# Point mutations in an antibody Fv against a BolA family protein

## The starting design

The starting design was an antibody Fv modelled against a BolA family protein, lying across a helix and an adjacent strand.

Target: MSIAATMEAKLKEAFAPERLMVINESHLHAGHHHVVGGHHAEFDGKGETHFRIRIVSPKFTGMSRIERHRAVNAALAGEFDAGLHALAIEPSAPGEKTRW

Starting Fv: VH: QVQLQQSGPRLVRPSQTLSLTCAISGDSITRDLASWSWIRQSPSRGLEWLGRTYYYIRLFNDYAVSVKSRITVNPDTSRNQFTLQLNSVTPEDTALYYCARTHGKRSLDPNFYVYWGQGTLVTVSS VL: QSALTQPASVSGSPGQSITISCTGTSSNIGAVDDVSWYQQHPDKAPKVLLYEVSKRPSGVSSRFSGSKSGNTASLTISGLQAEDQADYHCSSDDGYMLTVFGGGTKLTVL

Predicted complex (target, then binder):
């Protein structure tokens, strides 16, 4: 099962979201530096390393932006071990304005 | 009052590991919503964020892409401190190193560094 | 080299207003409000002046103000004083909750 599909399933279970989008943005990071085996390497822009998460959940009501980000990161901790490098998280409670 | 006190060697040889310690007083390294970072400064590069550690349900680390495979930031809750380890250093790692903490208040939504250590100038030279 | 571009230096006379720019991309400054400014005097650690583009922590003079338009954030110092002579650094969220800094600006008060 892909990292994207696993994340979607975990976010649905953890947050029961009213709206959820899991967007692969890895192609936007081709050429970014990282080191593999003591040598510099670049993200090739393929695969599942960078995602945008757009999520509306009643569980975010009363949470600050930092708390929401940390809750999403914690729900997806296993995916960081599996090759996920970074998340851009857009977390909203119901009734809050979204940018999407 | 939160204070960050740095310690560690000021001279490191190329290819060795740079190790610095940041001791925390006036608050706990496990403080909710705070994160603990290493930031360095050089004349040619200005300020450069290197990485952080924080606890939320479990330990999390985030590292700058440029150093990700060479860096480790380790908390030590029993000593209320955190360390930087930067492997395989070169002269380009010569810099003034700071530890720093974010605000850590629930009512604020900031990701900015309020508390800073005194700085440790580390020279990487043979 | 720096993720955010600042002028290397700016200058002004006492009593004037000056503005320091910080230009990023649509992925950082253009996309986020988590933009901060720091003042750094010689041999001192940076001190936060502004956060979230324009908000001042307690104890920071109202002579310091901030704004953002497109991919550029700006720090304005009004009523310039001799003690404002320092280095100024901007920072932004990189779009992934990580911090990136500008290269710094040396302000000289003449």

Residues are numbered sequentially along each chain. VH L33, Y54, Y56, F60 and P110 lined the target helix from I66 to A77, and VH R106 formed a salt bridge with target E67. VL D93 and M97 met target R65, while VL Y96 rested on the strand at A86–A88.

All structures and effects described here were computed from predicted interfaces, not measured. Each round mutated the template, the best design up to that point.

## Round 1: VH A34Y

For the Fv carrying VH A34Y, predicted association was strongly disfavored relative to the template. The backbone of VH A34 had hydrogen-bonded to target R70, whereas the variant could not be placed reliably. A backbone this close to the target may leave no room for a ring. Alanine was retained.

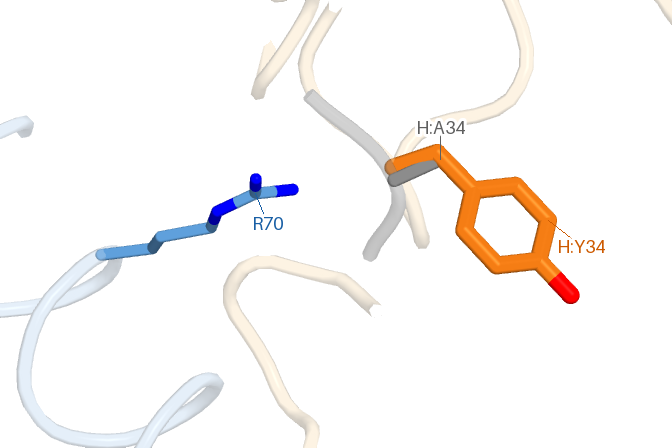
VH A34Y overlaid on the earlier pose, with the old side chain gray, the new one orange and target R70 blue. Here and below, any dashes link polar atoms that lie close in one sampled model; the text follows the consensus of the predictions, so the two can differ.

## Round 2: VL G95E

Given VL G95E, the Fv was expected to bind better, and it became the template. Glycine had only grazed target L87 and A88. Glutamate packed against A88 and formed a salt bridge with target R52, a charge pairing that probably drove the gain. Elsewhere, VL D34 paired with target R65, and VL Y96 lost its contacts with target E25 and H50.

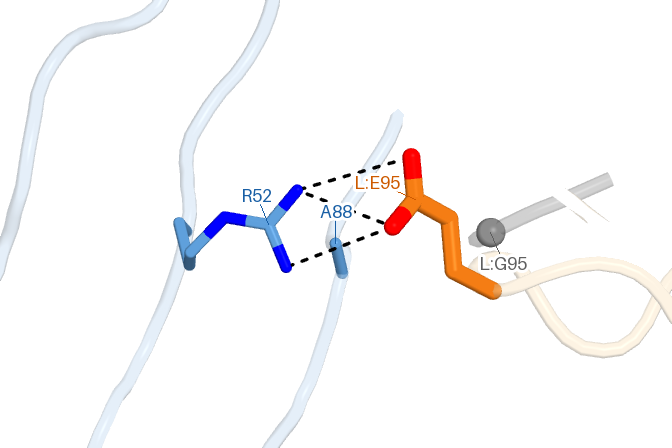
VL G95E with target R52 and A88.

## Round 3: VH Y54R

The computed verdict on VH Y54R was greatly reduced binding. Tyrosine had lain against target R70, but with arginine no dependable pose emerged. An aromatic face suits a guanidinium group, which a second positive charge would plausibly repel. Tyrosine stayed.

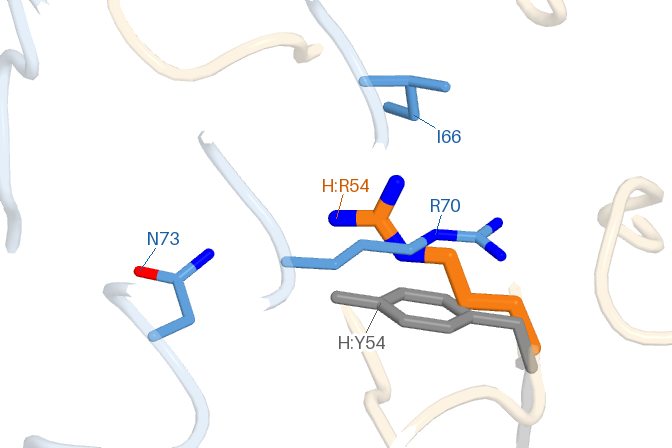
VH Y54R overlaid on the earlier pose, with target I66, R70 and N73.

## Round 4: VL V32Y

With VL V32Y, modelled association was favored over the template, and the mutation was kept. Valine had made no consistent contact, whereas tyrosine reached target R65 and R99, probably offering these arginines a broad packing surface. VL E95 gained a salt bridge to R99. Target R65 lost its salt bridges with VH D109 and VL D93 but hydrogen-bonded to the VL D94 backbone, and VH D109 bonded to the backbone of target I66.

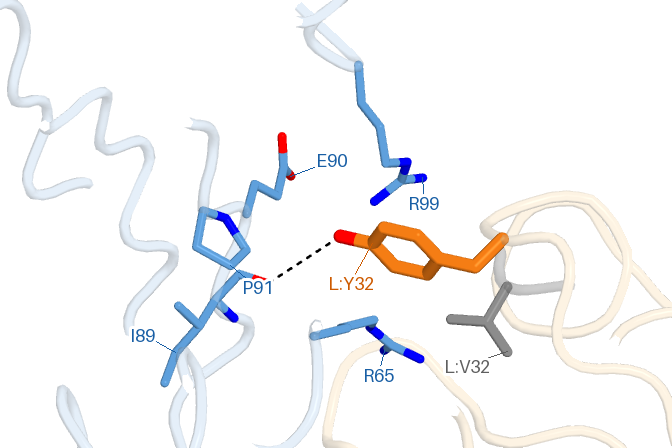
VL V32Y with target R65, I89, E90, P91 and R99.

## Round 5: VH L108V

Given VH L108V, the Fv was predicted to bind about as well as the template. Leucine had no lasting contact, and valine merely brushed target I66, so neither appeared to contribute much. The hydrogen bond between VL D94 and target R65 disappeared without evident cost. Leucine was retained.

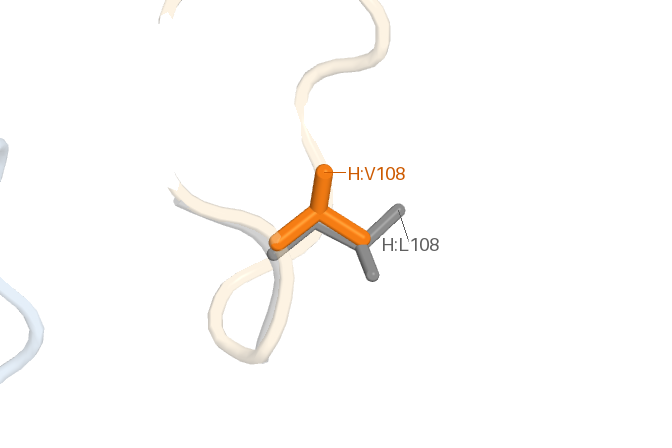
VH L108V, with no target residue close enough to draw.

## Round 6: VL E95T

The prediction for VL E95T was much weaker binding. Glutamate had formed salt bridges with target R52 and R99, despite the like charge of target E90 nearby. The shorter, neutral threonine only skimmed this surface, and VH D109 also lost its hold on target R65 and I66. Together with round 2, this suggested that the carboxylate mattered. Glutamate stayed.

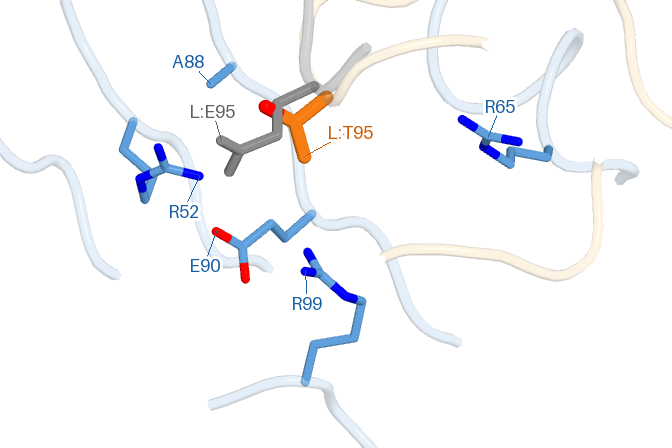
VL E95T with target R52, R65, A88, E90 and R99.

## Round 7: VL Y32F

For VL Y32F, computed association was on par with the template. Phenylalanine still packed against target R65, though no longer against R99. VL E95 gained contacts with target A88 and I89, while VH D109 lost those with R65 and I66. The ring thus seemed more important than its hydroxyl. The template kept tyrosine.

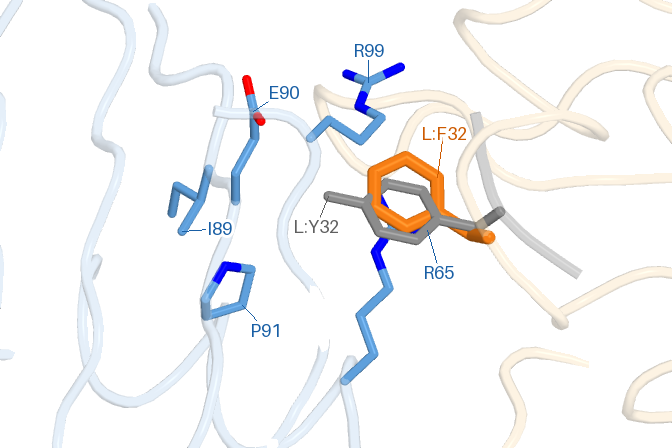
VL Y32F with target R65, I89, E90, P91 and R99.

## Round 8: VL D94E

With VL D94E, the Fv was expected to bind far worse. Aspartate had hydrogen-bonded to target R65 through its backbone, and the variant had no reliable pose. Charge was preserved, so the added length may have disturbed the shape of CDR-L3. The mutation was dropped.

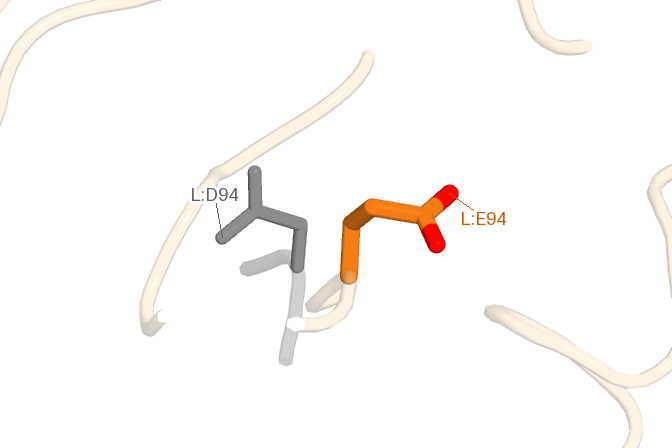
VL D94E, with no target residue close enough to draw.

## Round 9: VL D94W

The modelled verdict on VL D94W was sharply reduced binding. Again the complex could not be predicted with confidence. Losing the backbone bond to target R65 seemed an insufficient cause, since round 5 had tolerated that. More plausibly, the short aspartate supported a loop conformation that neither larger residue could, and it was retained.

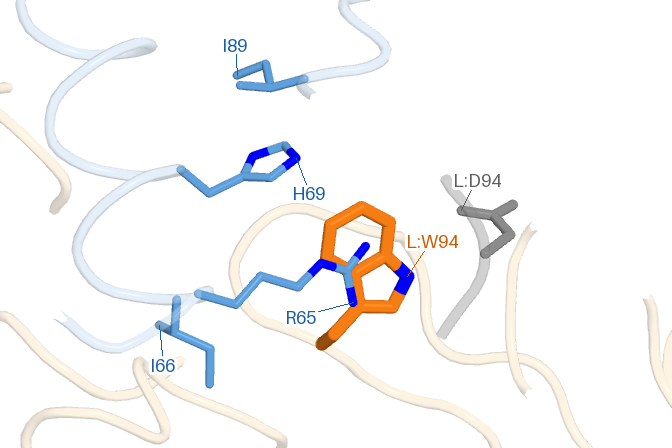
VL D94W overlaid on the earlier pose, with target R65, I66, H69 and I89.

## Round 10: VH L59F

For the Fv carrying VH L59F, predicted association was favored, making it the new template. Neither side chain touched the target consistently. VH P110 gained packing against target I66, while VH K68 lost packing against target H85 and VH D109 lost contact with R65. These shifts did not explain the improvement.

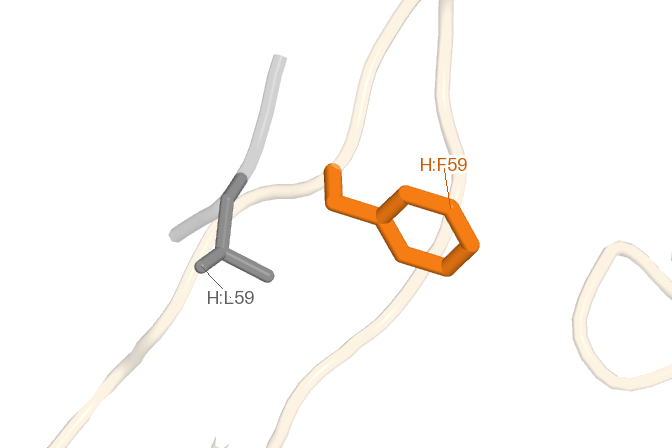
VH L59F, with no target residue close enough to draw.

## Round 11: VL Y96I

Given VL Y96I, the Fv was expected to bind much as before. Isoleucine gave up tyrosine's hydrogen bond to target H29 but still covered A86, L87 and A88. Nonpolar contact with the strand therefore appeared sufficient. Tyrosine remained in the template.

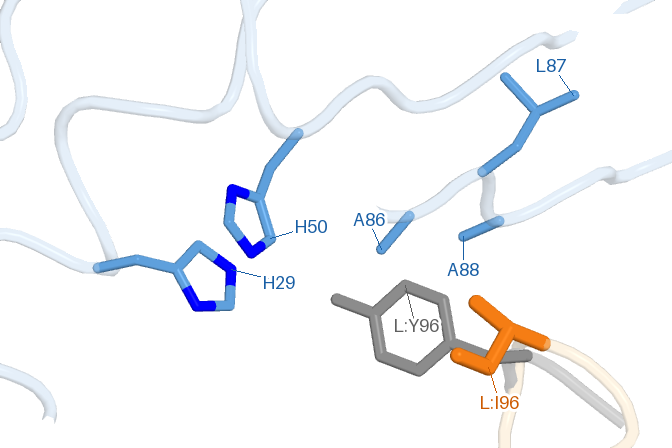
VL Y96I with target H29, H50 and A86–A88.

## Round 12: VH R106F

The computed verdict on VH R106F was essentially unchanged binding. Arginine's packing and salt bridge with target E67 gave way to a glancing contact with S64, and VH K68 regained packing against target H85. The bridge may have been worth little, as is common for ion pairs exposed to water. Arginine was kept.

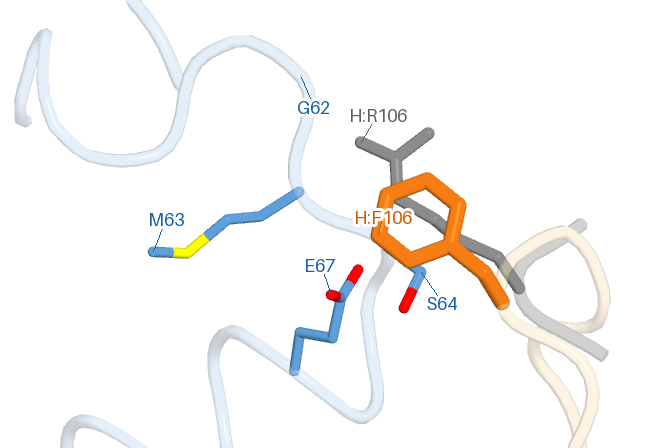
VH R106F with target G62, M63, S64 and E67.

## Round 13: VH Y56F

With VH Y56F, modelled association was comparable to the template's. Both rings lay against target R70, A71 and A74, suggesting that the hydroxyl was dispensable on this alanine-rich face of the helix. The mutation was not carried forward.

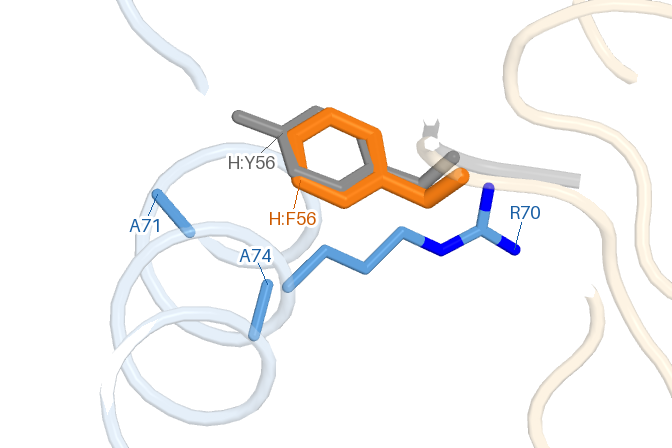
VH Y56F with target R70, A71 and A74.

## Round 14: VH R106N

Given VH R106N, the Fv was predicted to bind about equally well. Asparagine lost the salt bridge to target E67 and made no persistent contact, while VH K68 packed against target H85 and VL D94 bonded to R65. Tolerance of two such different replacements implied a permissive position. The template was unchanged.

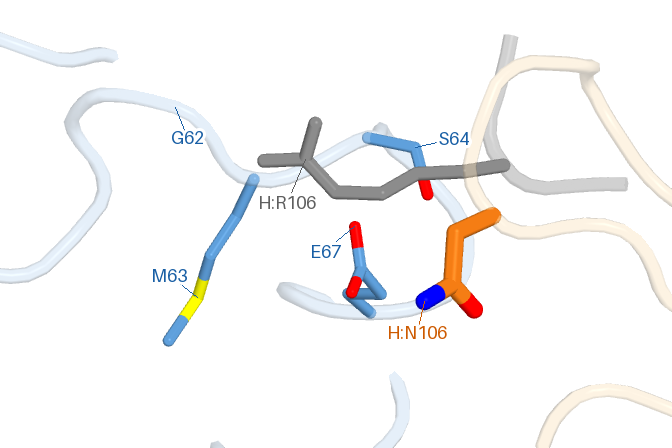
VH R106N with target G62, M63, S64 and E67.

## Round 15: VH P110S

The prediction for VH P110S was improved binding, and the mutation was adopted. Proline had packed against target I66, which serine scarcely reached. However, neighboring VH D109 now packed against target S64 and R65 and hydrogen-bonded to the R65 backbone. Removing proline's constraint may have let CDR-H3 settle at the start of the helix, where free backbone amides suit an aspartate.

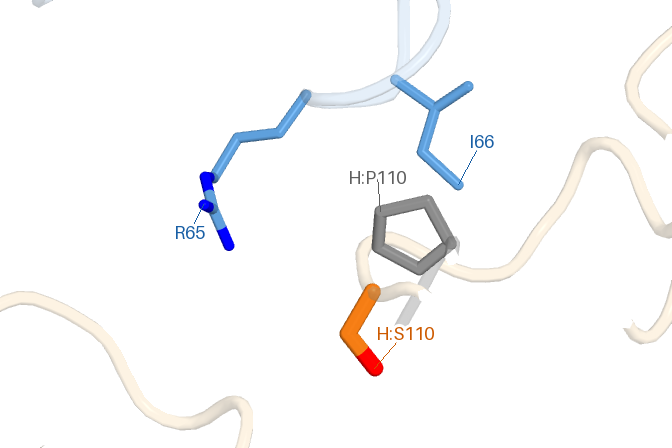
VH P110S with target R65 and I66.

## The final design: VH L59F/P110S and VL V32Y/G95E

The best design combined these four mutations. Its interface was modelled with confidence, and its predicted binding was far better than that of the start.

Final Fv: VH: QVQLQQSGPRLVRPSQTLSLTCAISGDSITRDLASWSWIRQSPSRGLEWLGRTYYYIRFFNDYAVSVKSRITVNPDTSRNQFTLQLNSVTPEDTALYYCARTHGKRSLDSNFYVYWGQGTLVTVSS VL: QSALTQPASVSGSPGQSITISCTGTSSNIGAYDDVSWYQQHPDKAPKVLLYEVSKRPSGVSSRFSGSKSGNTASLTISGLQAEDQADYHCSSDDEYMLTVFGGGTKLTVL

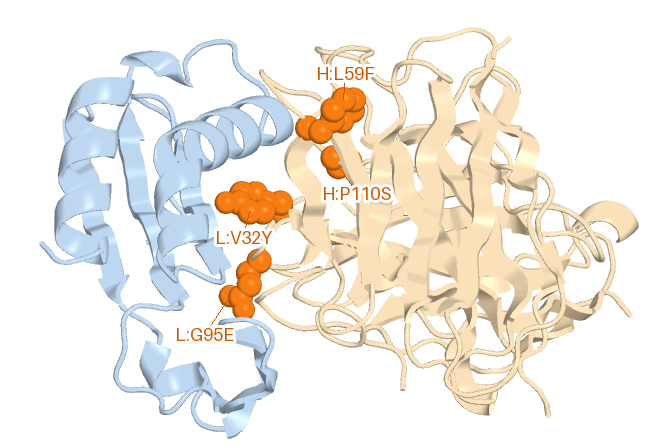
The final complex, with the target pale blue, the Fv pale orange and side chains that differ from the start as orange spheres.

## What the predictions favored

The predictions favored meeting the target's arginines with acidic and aromatic side chains. VL E95 paired with target R52 and VL D34 with R65, while rings at VL 32 and VH 54 packed against R65 and R70, respectively. Tyrosine or phenylalanine served at VL 32 and VH 56, and tyrosine or isoleucine at VL 96. Serine was preferred to proline at VH 110, apparently by helping VH D109 reach the helix, and phenylalanine to leucine at VH 59, for unclear reasons. VH 106 and 108 tolerated the replacements tried.

The changes to avoid, according to the predictions, were a bulky ring at VH 34, arginine at VH 54, a larger residue in place of VL D94, and loss of the carboxylate at VL 95.